# Mutating a minibinder against a rubrerythrin diiron-binding domain protein

The target was a rubrerythrin diiron-binding domain-containing protein from Eubacteriales, possibly a single domain of the full protein. Its binding site lay across a helical surface and the adjoining loops, where hydrophobic, polar and charged side chains sat together.

Target sequence: MNNDLTCSCSCTPDSTPTDTSPDFLYAHQSPYPPVCIKEQNPLYGRMMLDNMGGQESEMSTIGLYIYNSIFLTSDTARIAEIFKNISIVEMHHLKIFGQLADQLGESPRLWTHRQNRMFYWTAGYINYFTDLPKILLSALNGEKQAVRKYREQCQRIQDEDIQKCLKRIILDEELHIEILESLCKKYPI

The starting design was a 92-residue minibinder: SRMIREVKEIIREERLTIRELIELLEEVMEEMDLDEEDREFGQFFINVLRDREDELGEGAPVDEEGLLVLEYFFKAMGRRFLERFRRRLFNR

Structure prediction before any mutation:
Amino acid sequence: MNNDLTCSCSCTPDSTPTDTSPDFLYAHQSPYPPVCIKEQNPLYGRMMLDNMGGQESEMSTIGLYIYNSIFLTSDTARIAEIFKNISIVEMHHLKIFGQLADQLGESPRLWTHRQNRMFYWTAGYINYFTDLPKILLSALNGEKQAVRKYREQCQRIQDEDIQKCLKRIILDEELHIEILESLCKKYPI
Amino acid sequence: SRMIREVKEIIREERLTIRELIELLEEVMEEMDLDEEDREFGQFFINVLRDREDELGEGAPVDEEGLLVLEYFFKAMGRRFLERFRRRLFNR
């Protein structure tokens, strides 16, 4: 029974865990910002579609990490679990980019715009390596390229609401880089 | 490991460019009878280096982050690949 009613509303710290999904170890602790735009912009919409379903995209990362989580066997079950948990975070990124693309006037399908044509995402974009060192290095480089891409987009996009989403997503990707670098060091060939 | 350290030091001392690194890797890839996965991984890594060259500019030397990633690449490709690369590096 709580004997102090004067602190039941707004005095408590910012620490209400409402989600039982695997964990804040794989996502930055700050909340995702509201998914908003200032106004529609076709260039920004195409960038969000490319982030969502392009060749080097959130969907490609999700597909790769699900493959890794299935392929890695009992000797590497902890690594398989890590890939699964990271893939869940990437699904949040996929949704954010899809919502941004939708608000920006695009159909939020897994497709990209090239030379006035749309090309659907394909599982053929994924590299299906079977050696742990190759798996870890390819994942690490993919995360680094995502950070570079999103930082460049932050510089080119003038919409502050989109920038907030990109910056918040970058924080997650930087955590993934740290995790993967640690695994690369721990499992030398 | 001693061979990896030796190769990294030579790349550092000679200020090997990313382009020159790519060319050496391509030469080793062509002369060796690699299985399909090693060929795919080698090509993947070369493409990563091409992207990095685009980022840093033509003529950029291999930096310390590049040397670390190259070490992981050599460990994944195995000793025969590293020995062949070292030979080409010394004889260029």
């Amino acid at each position: 029974m709580n004997n102090d009613l004067t602190c039941s509303c707004s005095c408590t710290p910012d620490s209400t865990p409402t989600d039982t999904s695997p964990d804040f170890l794989y996502a930055h602790q700050s909340p995702y910002p509201p998914v908003c735009i200032k106004e529609q912009n076709p260039l920004y919409g195409r960038m969000m579609l490319d982030n969502m379903g392009g060749q080097e995209s959130e969907m490609s990362t999700i597909g790769l990490y699900i493959y890794n989580s299935i392929f890695l066997t009992s000797d590497t079950a902890r690594i398989a679990e890590i890939f699964k948990n990271i893939s869940i975070v990437e699904m949040h990124h996929l949704k954010i980019f899809g919502q941004l693309a939708d608000q920006l006037g695009e159909s939020p399908r897994l497709w990209t715009h090239r030379q006035n044509r749309m090309f659907y995402w394909t599982a053929g974009y994924i590299n299906y390596f079977t050696d742990l060192p190759k798996i870890l290095l390819s994942a690490l480089n993919g995360e680094k390229q995502a950070v570079r891409k999103y930082r460049e987009q932050c510089q080119r996009i003038q919409d502050e609401d989109i920038q907030k989403c990109l910056k918040r997503i970058i924080l997650d990707e930087e955590l993934h880089i740290e995790i993967l670098e640690s695994l690369c060091k721990k499992y030398p060939i | 490991s001693r061979m990896i350290r030796e190769v990294k030091e030579i790349i550092r001392e000679e200020r090997l460019t990313i382009r020159e690194l790519i060319e050496l890797l391509e030469e080793v890839m062509e002369e060796m009878d690699l299985d399909e996965e090693d060929r795919e991984f080698g090509q993947f890594f070369i493409n990563v280096l091409r992207d990095r060259e685009d980022e840093l500019g033509e003529g950029a030397p291999v930096d310390e982050e590049g040397l670390l990633v190259l070490e992981y690449f050599f460990k994944a490709m195995g000793r025969r690949f590293l020995e062949r690369f070292r030979r080409r590096l010394f004889n260029r």

All structures and changes in binding described here were computed, not measured in the lab.

The binder met the target through helices 3 and 4. Helix 3 ran from the target's Phe129–Asp131 loop, past Lys134, Leu137 and Asn141, to Arg148. Helix 4 reached the target's Pro133, Leu137, Lys144 and Cys184. Each step mutated the best design so far, called the parent, and was judged against it.

## Step 1: F44Y

F44Y probably brought a gain in predicted affinity. In binder helix 3, Phe44 had rested against the target's Ser138 and Asn141. Tyr44 lay instead against Phe129 and Ser138 and formed a hydrogen bond to the Ser138 backbone. The hydroxyl plausibly added a polar anchor while the ring went on packing. The gain came even though binder Arg52 now sat near the similarly charged target Arg148. F44Y was carried forward.

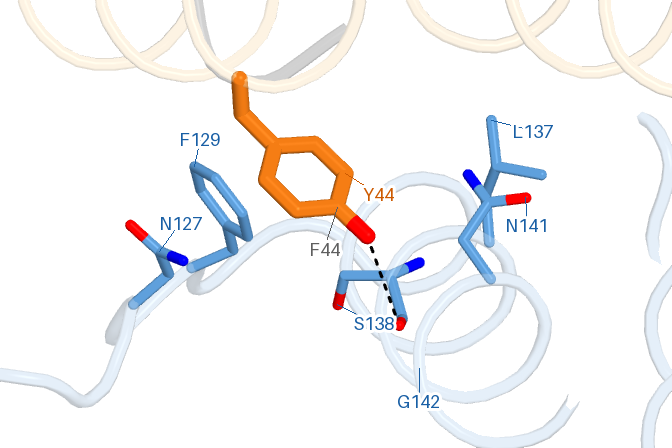
F44Y near target Phe129, Ser138 and Asn141, with the old side chain in gray, the new one in orange and target residues in blue. In every panel, a dashed line is a polar contact in that particular model; a bond that most other predictions lack is treated as absent in the text.

## Step 2: E37W

E37W sharply reduced predicted target engagement relative to the parent. Glu37, in binder helix 3, had packed against the target's Phe129, Thr130 and Lys134. It had also hydrogen-bonded to the Thr130 side chain and to the backbone of Thr130 and Asp131. With tryptophan there, the binder could not be placed reliably. A carboxylate can accept hydrogen bonds from a loop's backbone amides, a role the bulky indole probably could not fill. The parent was kept.

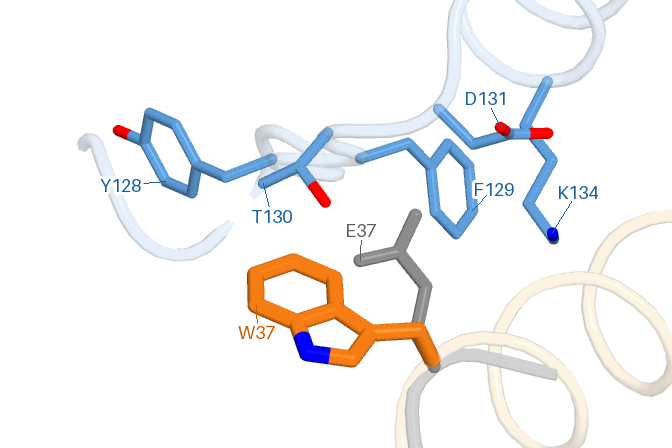
E37W beside target Phe129, Thr130, Asp131 and Lys134, with the variant laid onto the parent's pose.

## Step 3: F41K

Of the parent and the F41K variant, the better predicted binder was the parent, by far. Binder Phe41, a turn along helix 3 from Glu37, had nestled among the target's Phe129, Lys134 and Leu137. The lysine variant gave no dependable model of the complex. Lysine removed the aromatic surface and would have put a positive charge near target Lys134, and either change could have hurt. Phe41 stayed.

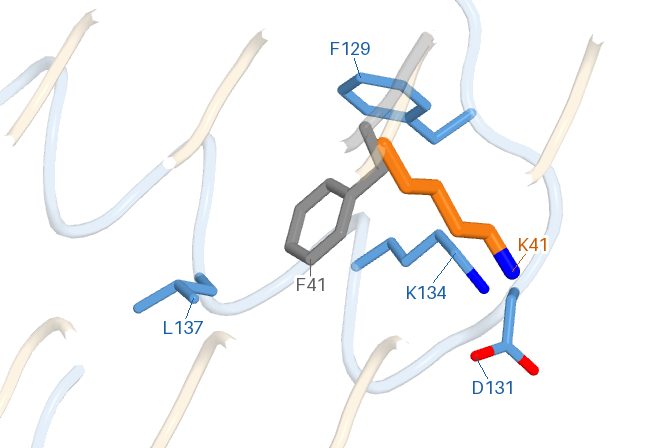
F41K among target Phe129, Lys134 and Leu137, with the variant superimposed on the parent's pose.

## Step 4: E9R+Y72V

The E9R+Y72V variant was expected to bind much more weakly than the parent. Position 9, in binder helix 1, made no lasting target contact as either residue. In helix 4, Tyr72 had spanned the target's Leu137, Leu140 and Cys184, whereas Val72 reached only Cys184, although binder Val69 now touched Leu137. The shorter side chain at 72 was the likelier cause of the loss, but the mutations were not tested separately. Both were dropped.

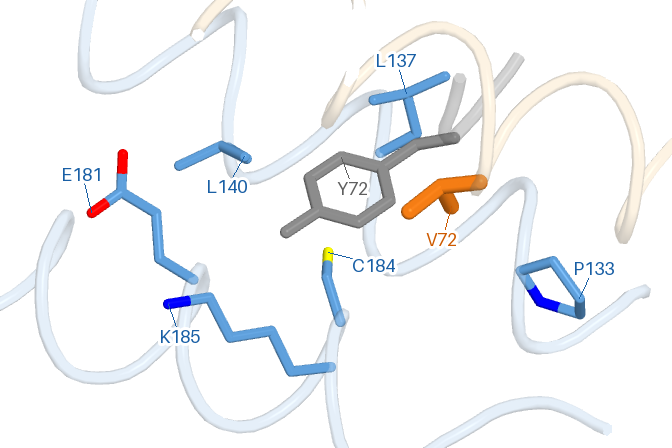
Y72V with target Leu137, Leu140, Glu181 and Cys184.

## Step 5: Y72M

Y72M read as a probable loss in predicted affinity. Binder Met72 touched the same target residues as the tyrosine had, Leu137, Leu140 and Cys184, so the contacts alone did not explain the result. A broad, rigid ring may have covered this patch better than a flexible chain, which would also fit the result with valine. Tyr72 was retained.

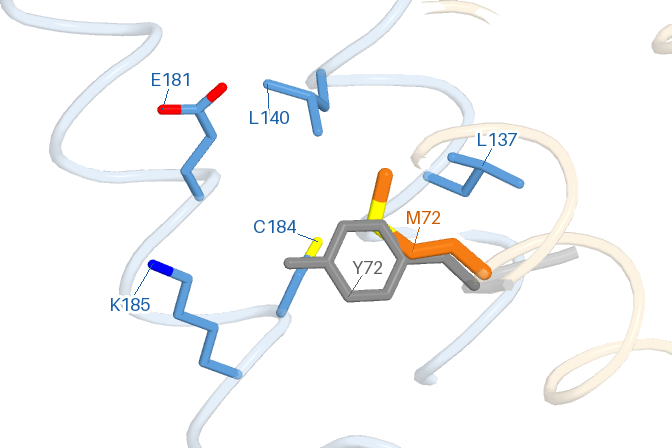
Y72M beside target Leu137, Leu140 and Cys184.

## Step 6: F41Q

With F41Q, modelled engagement fell far below the parent's. Binder Phe41 had packed against the target's Phe129, Lys134 and Leu137, and with glutamine no trustworthy bound arrangement emerged. Glutamine is neutral, so charge repulsion was not needed for a loss at this position. Removal of the hydrophobic ring was a more likely cause, shared with F41K. The mutation was discarded.

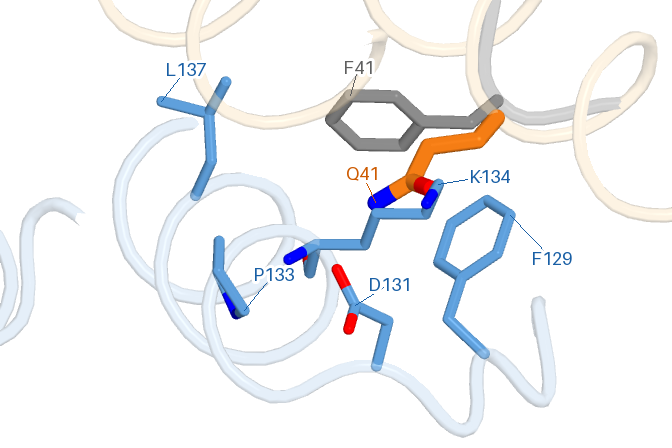
F41Q near target Phe129, Lys134 and Leu137, with the variant laid onto the parent's pose.

## Step 7: Y44L

Between the parent and the Y44L variant, the prediction favored the parent. Binder Leu44 still leaned on target Phe129, but it lost both the packing against Ser138 and the hydrogen bond to its backbone. Leucine is shorter than tyrosine and has no polar tip, so hydrophobic contact alone seemed a poorer match here. Tyr44 remained.

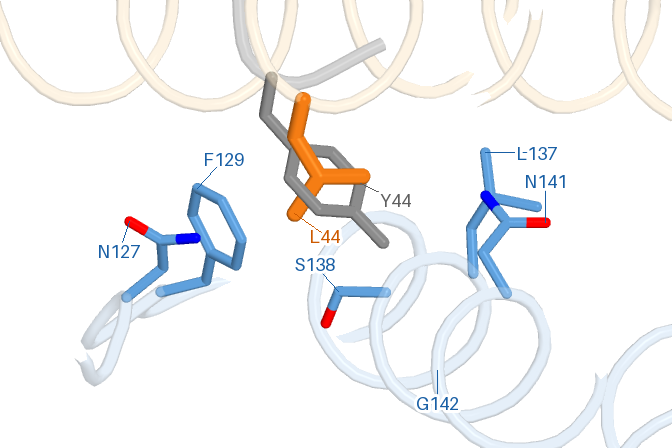
Y44L with target Phe129, Ser138 and Asn141.

## Step 8: F41L

Binding of the F41L variant was expected to be far weaker than the parent's. Leucine preserved the hydrophobic character of binder position 41, yet the complex again could not be modelled with confidence. Together with lysine and glutamine, this suggested that the surface formed by target Phe129, Lys134 and Leu137 needed the size and flat shape of the ring as well as its hydrophobicity. The parent stood.

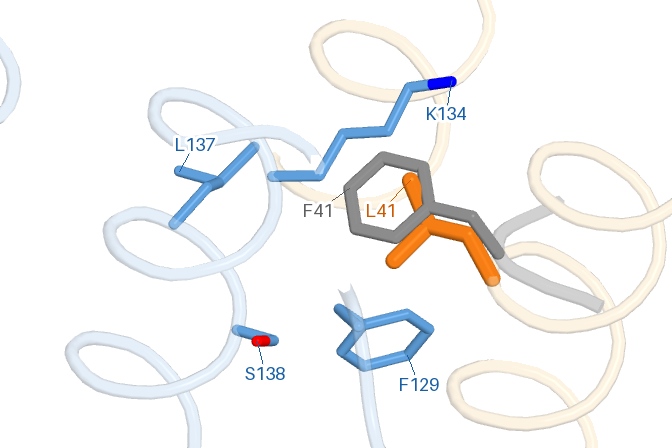
F41L among target Phe129, Lys134, Leu137 and Ser138.

## Step 9: D38L

D38L most likely meant a large loss in predicted affinity. Asp38, in binder helix 3, had formed a salt bridge with target Lys134, and with leucine the binder's placement became uncertain. Binder Glu37 and Phe41 packed against that same lysine, so the salt bridge may have helped to organize this whole end of the interface. Asp38 was kept.

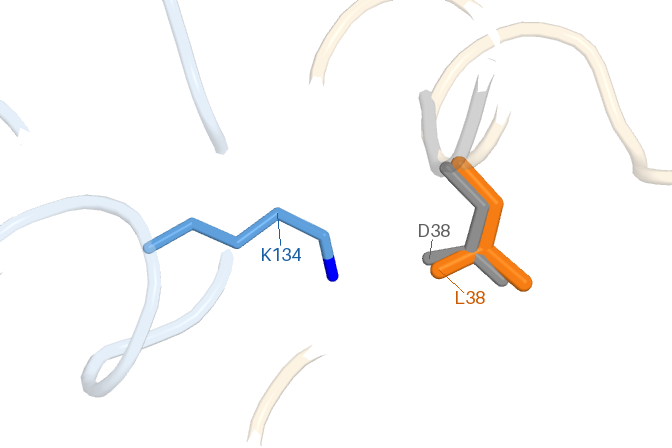
D38L next to target Lys134.

## Step 10: E37S+E55S

E37S+E55S lowered computed engagement relative to the parent. The mutations lay at opposite ends of binder helix 3. Ser37 hydrogen-bonded to the target's Asp131 and Lys134 but lacked the glutamate's packing and its hold on the loop backbone. Glu55 had lain against target Arg148 in a salt bridge, whereas Ser55 hydrogen-bonded to target Glu152. The new bonds apparently did not repay what the longer, charged side chains had supplied, though the loss could not be assigned to either mutation. Neither was carried forward.

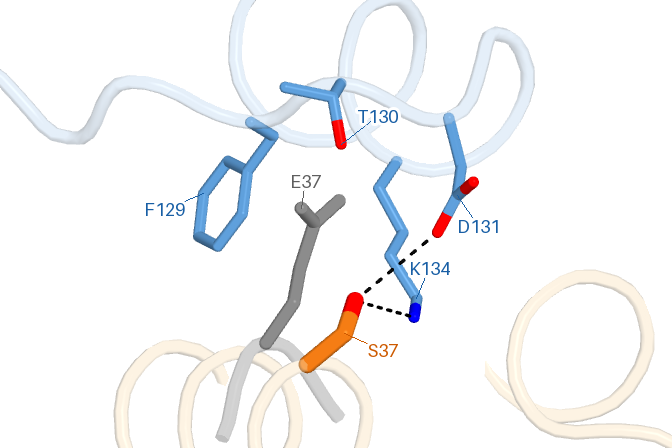
E37S beside target Phe129, Thr130, Asp131 and Lys134.

## Step 11: F45Y

Of the parent and the F45Y variant, the better predicted binder was the variant. Phe45, in binder helix 3, had only grazed the target's Leu137 and Asn141, and Tyr45 made no persistent target contact. The mutation added a hydroxyl to the ring, but the contacts did not explain why that helped. F45Y became part of the parent.

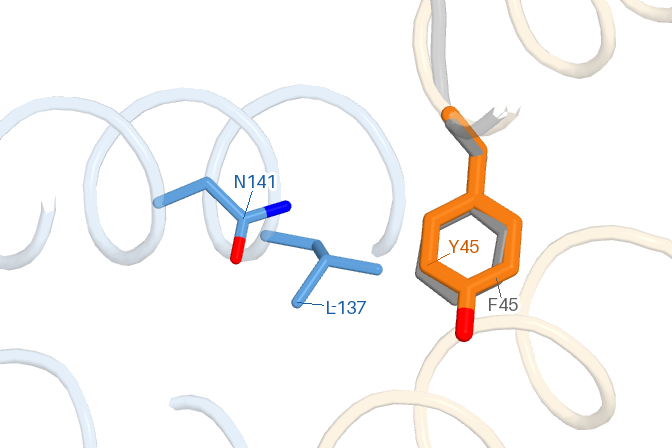
F45Y near target Leu137 and Asn141.

## Step 12: E65D+L68Q

The E65D+L68Q variant was expected to bind more strongly than the parent. Both positions lay in binder helix 4. Asp65 preserved the glutamate's salt bridge to target Lys144 with a shorter side chain, while coming near the negative charge of target Glu181. Neither Leu68 nor Gln68 touched the target consistently. A less flexible salt bridge or a more polar residue at 68 might have helped, but the contacts showed no clear cause and neither mutation was tested alone. Both were carried forward.

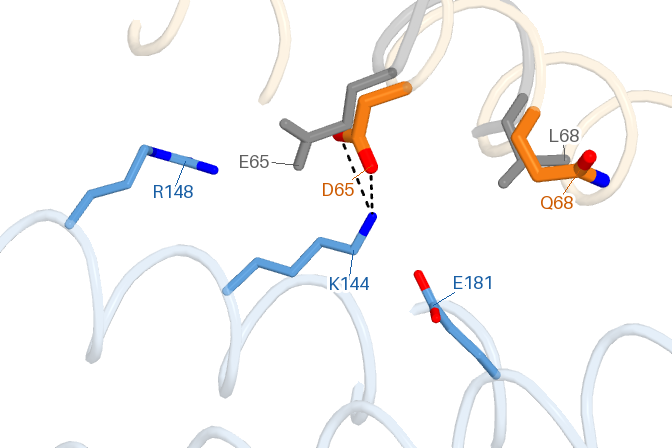
E65D+L68Q with target Lys144, Arg148 and Glu181.

## Step 13: P61V

P61V probably made no real difference to predicted affinity. Position 61 sat in the binder loop between helices 3 and 4, and neither proline nor valine had a regular partner on the target. Replacing proline loosens the backbone, which this loop appeared to tolerate without benefit. The parent kept Pro61.

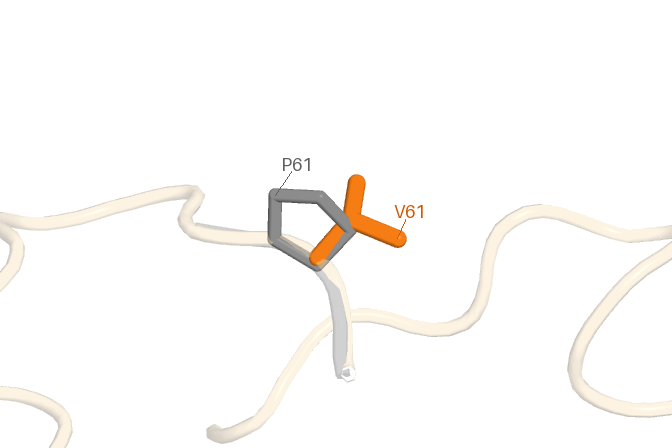
P61V, with no target residue close enough to be drawn.

## Step 14: V69N

V69N improved modelled engagement relative to the parent. In binder helix 4, Val69 had only brushed the target's Leu137, Asn141 and Lys144. Asn69 formed a hydrogen bond with Asn141, plausibly a better match for that polar side chain.

Neighboring contacts also shifted. Binder Tyr45 now packed against target Leu137, and binder Tyr72 gained packing and a hydrogen bond with target Glu181. Binder Asp65 no longer sat close to that glutamate's negative charge. These adjustments may have contributed alongside the direct bond. V69N was carried forward.

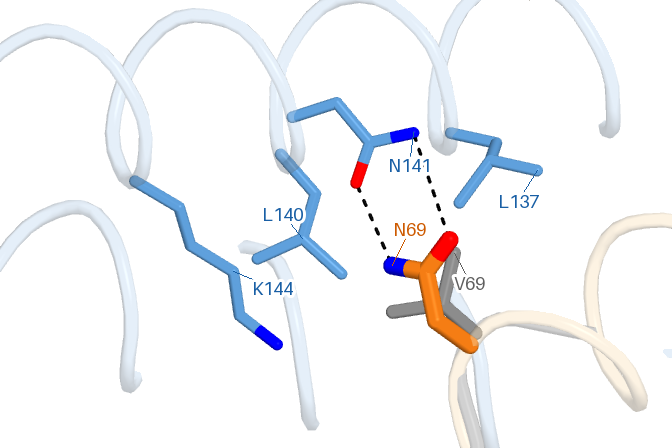
V69N beside target Leu137, Leu140, Asn141 and Lys144.

## Step 15: Y44R

Between the parent and the Y44R variant, the parent was predicted to bind far better. Binder Tyr44 had packed against the target's Phe129 and Ser138 and bonded to the Ser138 backbone. With arginine the binder adopted a different pose, in which Arg44 lay against target Ile126 and Asn127 and hydrogen-bonded to Asn127 and to the backbone of Gly124 and Ile126. The long, charged side chain found new partners, but apparently at the cost of a better overall fit. The mutation was dropped.

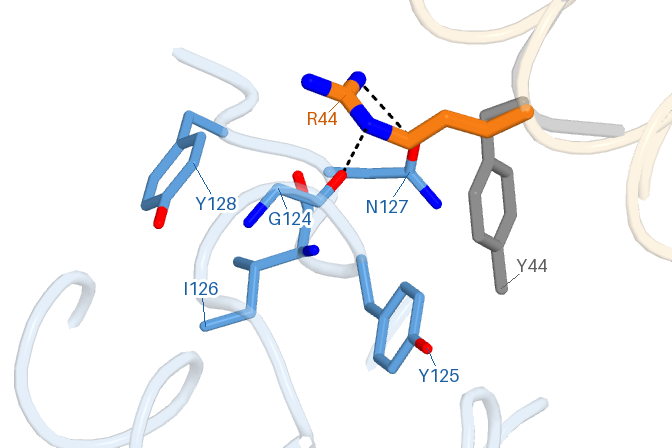
Y44R near target Gly124, Ile126 and Asn127, with the parent laid onto the variant's pose.

## The final design: F44Y+F45Y+E65D+L68Q+V69N

The best design overall came from step 14: SRMIREVKEIIREERLTIRELIELLEEVMEEMDLDEEDREFGQYYINVLRDREDELGEGAPVDEDGLQNLEYFFKAMGRRFLERFRRRLFNR

It was predicted to bind far better than the starting design, and its interface was modelled with confidence.

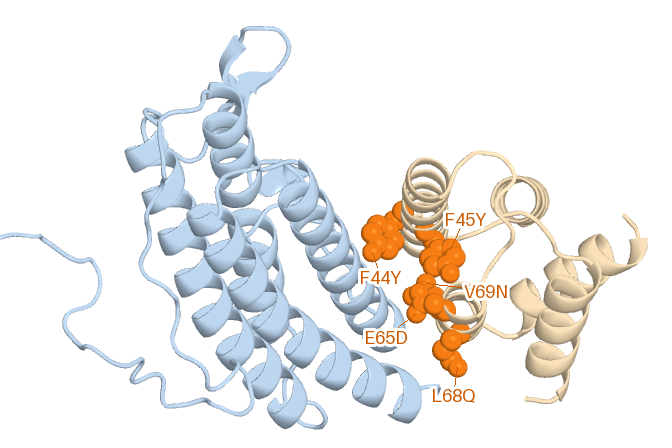
The whole final complex, with the target in pale blue, the binder in pale orange and the side chains that differ from the start as orange spheres.

## What this target wanted from a binder

The predictions favored aromatic side chains at the heart of the interface. Binder position 41 was best as phenylalanine, set against target Phe129, Lys134 and Leu137. Position 44 was best as tyrosine, which combined packing with a bond to the target's Ser138 backbone. Position 72 also favored tyrosine, which covered target Leu137, Leu140 and Cys184 and, in the final design, bonded to Glu181.

Around those rings, the predictions favored matched polar partners: binder Glu37 on the target's Thr130–Asp131 backbone, binder Asp38 with target Lys134, and binder Asn69 with target Asn141. Acidic residues at binder positions 55 and 65 paired with target Arg148 and Lys144, although their separate value was not established. F45Y and the E65D+L68Q pair were also favored, for less clear reasons.

The predictions argued against replacing the rings at 41, 44 and 72 with the aliphatic, polar or charged side chains tried there. They also argued against hydrophobic residues in place of the acids at 37 and 38, and against trimming Glu37 and Glu55 together to serine. New hydrogen bonds accompanied predicted gains when they added to the existing anchors, but not when they came at those anchors' expense.